A nanobody against a HicB family protein

The target, a HicB family protein from Eubacteriales or possibly one domain of it: MKKGAYPIILEKTDDGYYVKIPDFGIGTQGETIVDAMEMARDAIGLMGIDLEDDGKQIPEPGSVKVEVEKNNILTLVDIDFLEYRRRVDNKAVKKNCTIPYWMSVEADKKGVNYSRLLQEAIASVLGINKEKC

The starting nanobody: QVQLVESGGGLVQAGGSLRLSCAASGSISDAIILGWYRQAPGKQRELVAAINSDDTKLYADSVKGRFTLSRDNAKNTVYLQMNSLKPEDTAVYYCNVKYSRSYWGQGTQVTVSS

Predicted structure:
Amino acid sequence: MKKGAYPIILEKTDDGYYVKIPDFGIGTQGETIVDAMEMARDAIGLMGIDLEDDGKQIPEPGSVKVEVEKNNILTLVDIDFLEYRRRVDNKAVKKNCTIPYWMSVEADKKGVNYSRLLQEAIASVLGINKEKC
Amino acid sequence: QVQLVESGGGLVQAGGSLRLSCAASGSISDAIILGWYRQAPGKQRELVAAINSDDTKLYADSVKGRFTLSRDNAKNTVYLQMNSLKPEDTAVYYCNVKYSRSYWGQGTQVTVSS
């Protein structure tokens, strides 16, 4: 499944909102309603790709019966799991490395972008079109 | 290859607290997912808590309001603060760190006596 709209339940707390996500049996939290909804969407996406990577199926929306207490908010969040995975796979990461001091000095004089050069070099080793960076 | 070492497990009375630690041999700031799973005898391993690189935290419903996950990227360590422990929390707790693939610790036993 690539897209879904999942019910979530927001519960007011002293520090904001706790969010229940029944279909996944998980929860998250946020400071405001909007923040809580954003955290829930992210948590659902994370669980979806984790389940797929384990060879498990993502729960269908509404797969768990939902009972909402009087003071809680029931709403829906949409998620595109393919889009979420694409965003996660493209997230930049830090890699610690060292270069000779003289090389660092000369590169700084030339205004070298270390991150771009590293990505281009890795793409070349991997046989990937570096223009996608 | 990343090695994970859990600590902080043990025997505790119901209502008590424990703090689990997971020290990673590599940087955890690069991880897609950091978290804790647990497995009780005769049950499948289940998620307890996880955090992604954007600090989105998620928790199993069964630990709502009792467990707090945190990390220290400088020490490459993930923590699970467990409060108000119940006998149902008795399990082996596993640290999990996912980069391109998942790495698991060997687990630490948590036993909560009634």
């Amino acid at each position: 499944m690539k897209k879904g709209a999942y019910p979530i339940i927001l519960e007011k707390t002293d520090d904001g909102y706790y969010v229940k996500i029944p279909d996944f049996g998980i929860g998250t939290q946020g400071e405001t309603i909007v923040d809580a909804m954003e955290m829930a969407r992210d948590a659902i996406g994370l669980m979806g790709i984790d389940l797929e990577d384990d060879g498990k199926q993502i729960p269908e929306p509404g797969s768990v019966k939902v009972e909402v207490e009087k003071n809680n908010i029931l709403t829906l969040v949409d998620i595109d799991f393919l889009e979420y995975r694409r965003r996660v796979d493209n997230k930049a990461v830090k890699k610690n490395c060292t270069i000779p001091y003289w090389m660092s000095v000369e590169a700084d004089k030339k205004g070298v972008n270390y991150s771009r050069l590293l990505q281009e070099a890795i793409a070349s080793v991997l046989g990937i079109n570096k223009e996608k960076c | 290859q990343v090695q994970l070492v859990e600590s902080g497990g043990g025997l505790v009375q119901a209502g008590g607290s424990l703090r689990l630690s997971c020290a990673a041999s590599g940087s955890i700031s690069d991880a897609i997912i950091l978290g804790w799973y647990r497995q009780a005898p005769g049950k499948q391993r289940e998620l307890v808590a996880a955090i992604n690189s954007d600090d989105t935290k998620l928790y199993a419903d069964s630990v709502k309001g009792r467990f707090t996950l945190s990390r220290d990227n400088a020490k490459n360590t993930v923590y699970l603060q467990m409060n108000s422990l119940k006998p149902e929390d008795t399990a082996v707790y596993y640290c999990n760190v996912k980069y391109s693939r998942s790495y698991w610790g060997q687990g630490t036993q948590v036993t909560v006596s009634s």

The site on the target includes a helical stretch from Met39 to Asp53, where hydrophobic side chains mix with aspartates. Strand residues, among them Gly25 to Thr28, and residues between Tyr84 and Lys91 also belong to it. Numbering is sequential along each chain and follows no antibody scheme. Every structure and binding outcome described here is computed, not measured. The starting nanobody cannot be placed on the target with confidence.

Mutant 1. The CDR2 substitution T56K in the binder is predicted to weaken binding. A small hydroxyl-bearing side chain gives way to a long, positive one. Neither version has a reliable pose, so contacts cannot explain the loss.

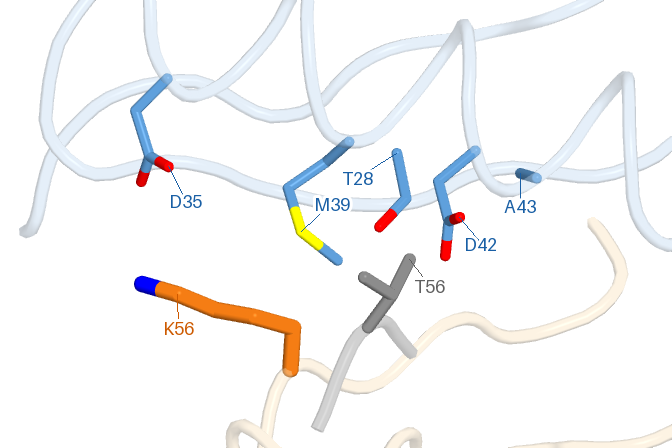
T56K near target Thr28, Met39 and Asp42, with the old side chain gray, the new one orange and target residues blue. Each close-up shows one of several predicted models, with close polar atoms joined by dashes; a bond that most other predictions lack is treated as absent in the text.

Mutant 2. With L58P in place in CDR2, the binder is predicted to underperform the best design so far, still the starting sequence. Proline restricts the backbone and removes its amide hydrogen, but the placement remains too uncertain to show whether that matters.

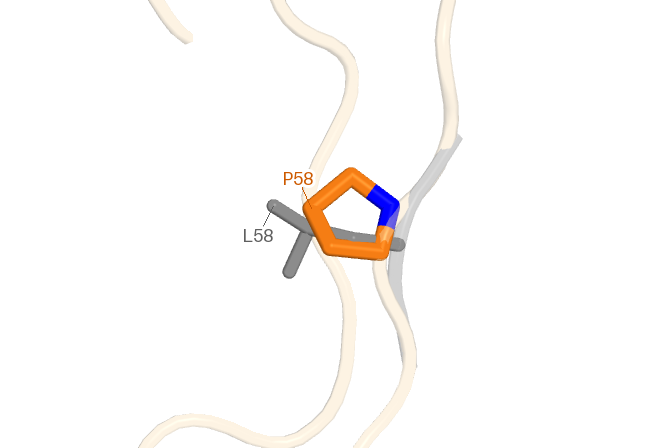
L58P, with the old binder laid onto the new pose and no target residue near enough to draw.

Mutant 3. With K98N, computed binding comes out weaker than for the starting sequence. The substitution shortens a CDR3 side chain and removes its positive charge. That could be a disadvantage at a site rich in aspartate, though there is no dependable pose to confirm it.

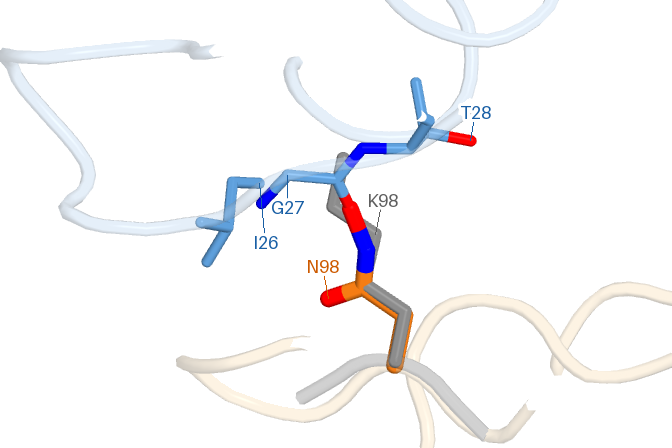
K98N near target Ile26, Gly27 and Thr28, with the old binder laid onto the new pose.

Mutant 4. D54G, in CDR2, is predicted to improve binding greatly. The binder now settles into a defined pose, yet Gly54 itself makes no lasting contact with the target. The benefit is probably indirect: glycine may let the loop turn more easily, or losing a carboxylate may ease repulsion from the acidic site. This mutant becomes the best design so far.

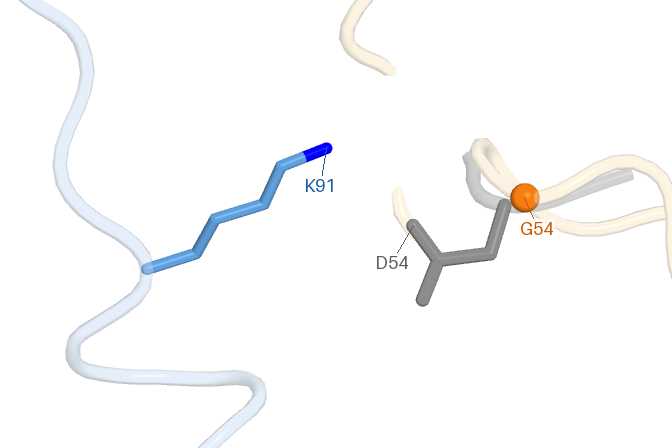
D54G with target Lys91.

Mutant 5. Following K57I, predicted binding is essentially unaltered. The binder's Lys57, in CDR2, forms a backbone hydrogen bond to target Thr28, and isoleucine keeps it. A main-chain bond does not require the lysine's charge, which may explain the tolerance. Lys57 is retained.

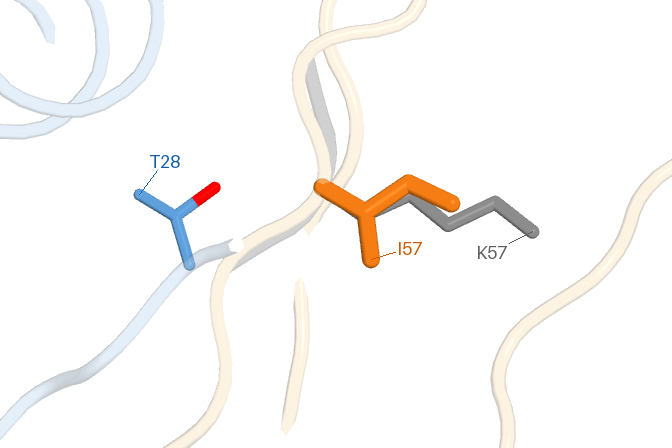
K57I with target Thr28.

Mutant 6. The CDR2 substitution L58G is predicted to weaken binding severely. The binder's Leu58 rests against target Ile26, Ala43 and Met47, a hydrophobic patch spanning strand and helix. With glycine, the pose becomes uncertain. The leucine appears to be an anchor whose nonpolar bulk is needed to cover this patch.

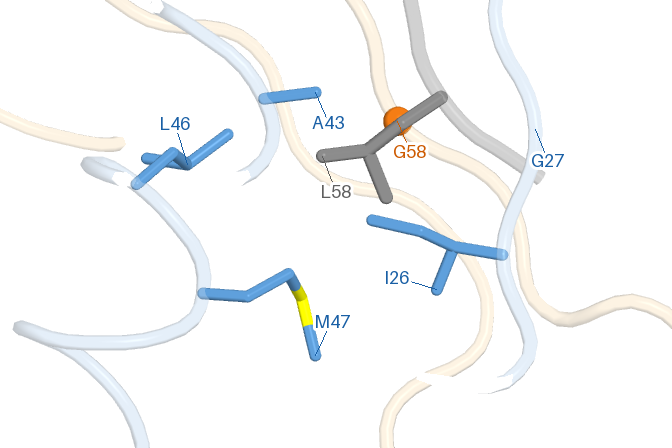
L58G with target Ile26, Ala43, Leu46 and Met47.

Mutant 7. With N52T in place in CDR2, the binder is predicted to outperform the best design so far. Asn52 hydrogen-bonds to target Asp42 and lies against target Leu46. Threonine does both and also packs against Asp42. Its hydroxyl and methyl groups seem well matched to a spot where a carboxylate adjoins a hydrophobic side chain. N52T is carried forward alongside D54G.

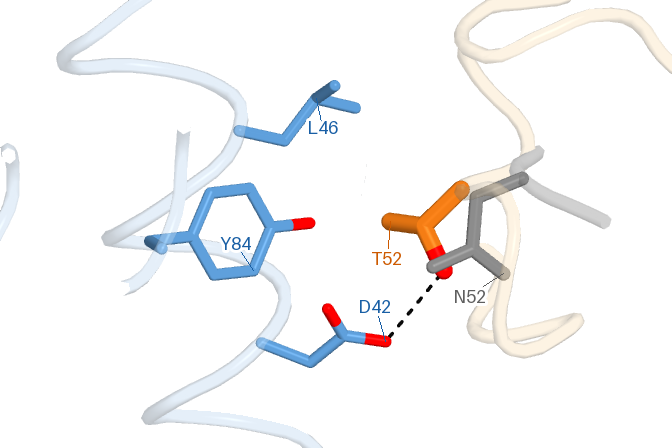
N52T with target Asp42, Leu46 and Tyr84.

Mutant 8. With T52I, modelled binding comes out weaker than for the best design so far. Isoleucine keeps the packing on target Asp42 and Leu46 and reaches Ala43, but it has no hydroxyl to bond with Asp42. The binder's Thr56 also loses its hydrogen bond to that aspartate.

Elsewhere, binder Ile33 trades target Leu46 for Met47, binder Leu47 leaves Met47, and binder Lys98 gains a salt bridge to target Asp50. These gains apparently cannot offset the loss of polar partners for Asp42. Thr52 stays.

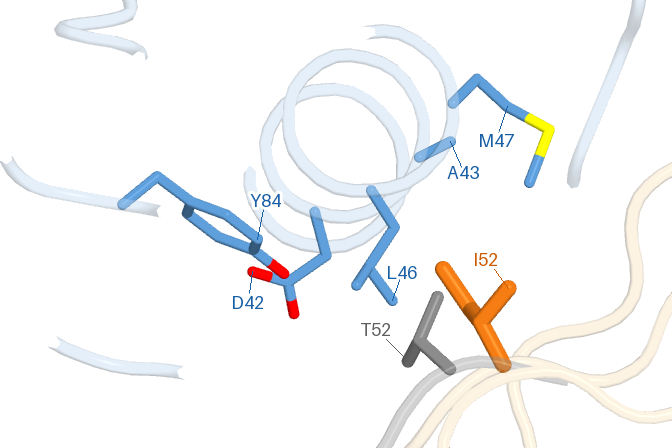
T52I with target Asp42, Ala43, Leu46 and Met47.

Mutant 9. K57L is expected to impair binding. The backbone hydrogen bond to target Thr28 survives with leucine, as it does with isoleucine, so the contacts do not account for the different outcomes. Isoleucine's greater preference for an extended backbone is one possible reason. Lys57 stays.

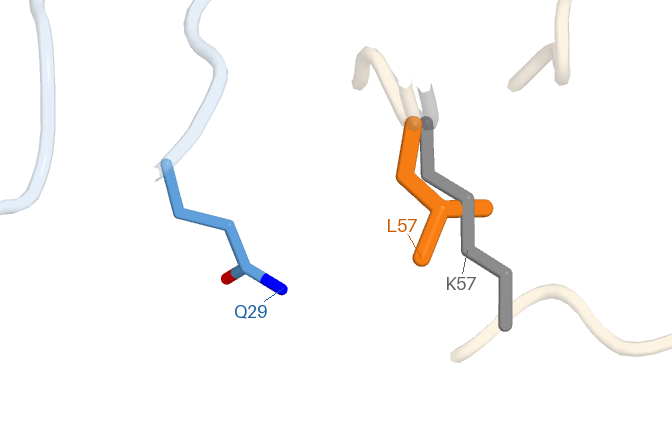
K57L with target Gln29.

Mutant 10. Following T56W, predicted binding is sharply reduced. The binder's Thr56 nestles against target Met39 and Asp42 and hydrogen-bonds to the latter. With tryptophan, no reliable pose remains. The indole is probably too large for this space and cannot stand in for the hydroxyl. The earlier loss with lysine is also consistent with a need for a compact side chain.

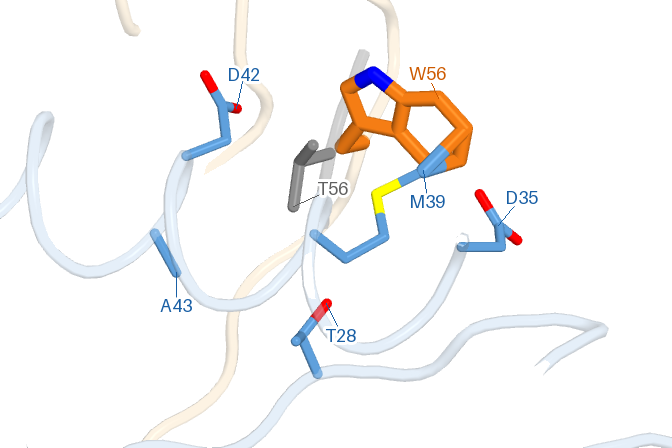
T56W with target Thr28, Met39, Asp42 and Ala43.

Mutant 11. The substitution L58Y at the binder's hydrophobic anchor is predicted to weaken binding severely. Leucine's fit against target Ile26, Ala43 and Met47 gives way to an uncertain pose. Since glycine, proline and tyrosine all fare worse, the patch seems to select for leucine's particular size and aliphatic shape.

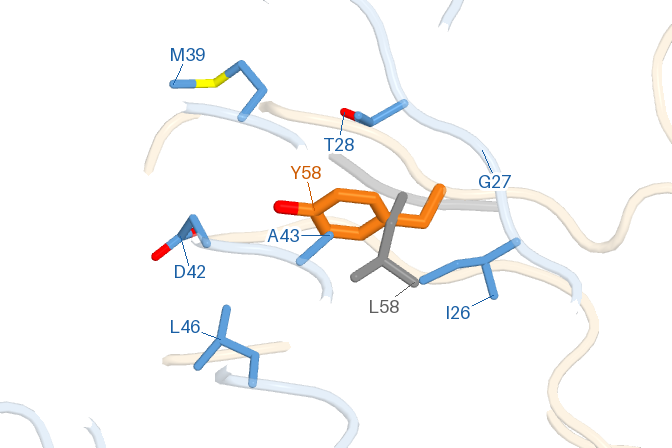
L58Y with target Ile26, Met39, Ala43 and Leu46.

Mutant 12. With S100N in place, the binder roughly matches the best design so far in predicted binding. Neither serine nor asparagine at this CDR3 position stays in touch with the target, so exchanging one small polar group for another presumably matters little. Ser100 is retained.

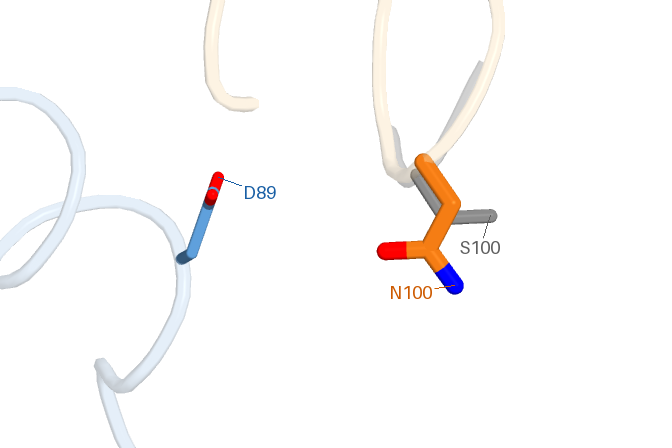
S100N with target Asp89.

Mutant 13. With A50M, computed binding comes out weaker than for the best design so far. The binder's Ala50, in CDR2, only grazes target Leu46. Methionine brushes Met47 and Asp50 as well, without packing firmly on any of them. Meanwhile, binder Ile33 loses its packing on target Asp50, and binder Thr52 its packing on Asp42. The longer side chain may push its neighbors away from the helix.

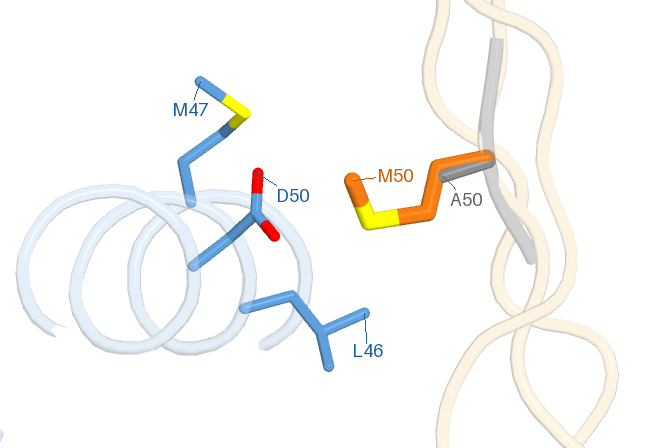
A50M with target Leu46, Met47 and Asp50.

Mutant 14. Y59K, in CDR2, is expected to impair binding. The binder's Tyr59 pairs with target Gly27 through a hydrogen bond between the two backbones, and lysine preserves it. However, binder Thr52 no longer packs on target Asp42. The aromatic ring may help hold CDR2 in position, although the contacts offer only a partial explanation. Tyr59 stays.

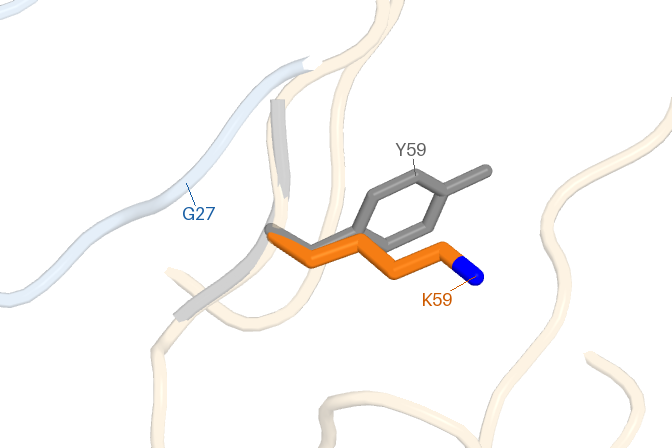
Y59K with target Gly27.

Mutant 15. Following I33K, in CDR1, predicted binding is greatly enhanced. Ile33 lies against target Leu46 and Asp50 but offers nothing to the aspartate's charge. Lysine keeps that packing and adds a salt bridge to Asp50. Binder Lys98 also gains a bridge to Asp50, while binder Asp61 loses its packing on target Ile26. Lysine probably suits this boundary because its hydrocarbon stem can cover the leucine while its tip meets the carboxylate. The substitution is kept.

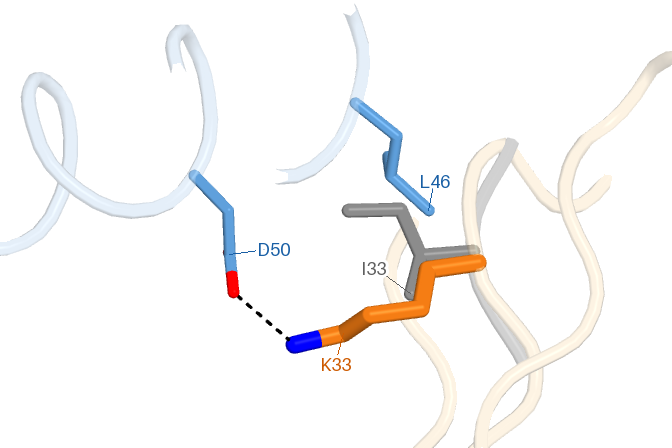
I33K with target Leu46 and Asp50.

The best design overall combines I33K, N52T and D54G. It has a confidently modelled interface and is predicted to bind far better than the starting nanobody.

Its sequence: QVQLVESGGGLVQAGGSLRLSCAASGSISDAIKLGWYRQAPGKQRELVAAITSGDTKLYADSVKGRFTLSRDNAKNTVYLQMNSLKPEDTAVYYCNVKYSRSYWGQGTQVTVSS

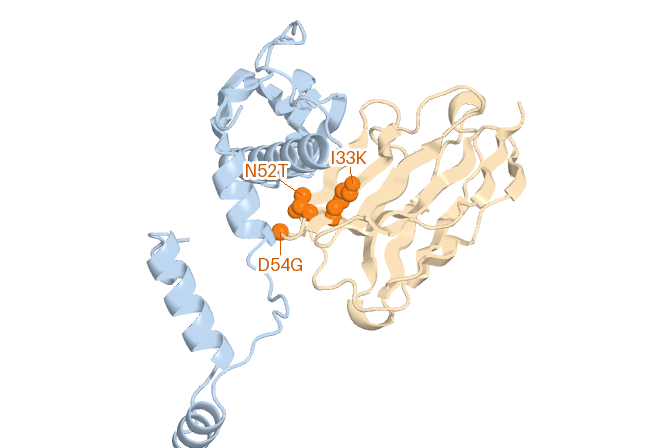
The final complex, with the target pale blue, the binder pale orange and side chains that differ from the start as orange spheres.

The predictions favor a binder that covers this target's hydrophobic patch and supplies partners for the aspartates beside it. At the center, binder position 58 needs a leucine-like side chain against target Ile26, Ala43 and Met47. Target Asp42 favors compact hydrogen-bond donors, provided by binder Thr52 and Thr56. Farther along the helix, positive charge is favored: binder Lys33 and Lys98 bridge to target Asp50, and Lys98 also reaches Asp53.

Along the target's strand, the backbones of binder Lys57, Tyr59 and Asp61 bond to Thr28, Gly27 and Gly25, respectively. Even so, side chains matter here, with lysine or isoleucine preferred to leucine at 57 and tyrosine preferred to lysine at 59. Other modelled contacts are untested by substitution: binder Ile32 with target Val88, Tyr37 with Asp50, and Leu47 with Met47. Binder Lys64 likewise bridges to target Glu11 and rests on Tyr18, although it lies near the like charge of Lys20.

The predictions favor glycine over aspartate at binder position 54, even without a direct contact. They disfavor bulky side chains at 50 and 56, a purely hydrophobic one at 52, an uncharged asparagine at 98, and each tested departure from leucine at 58.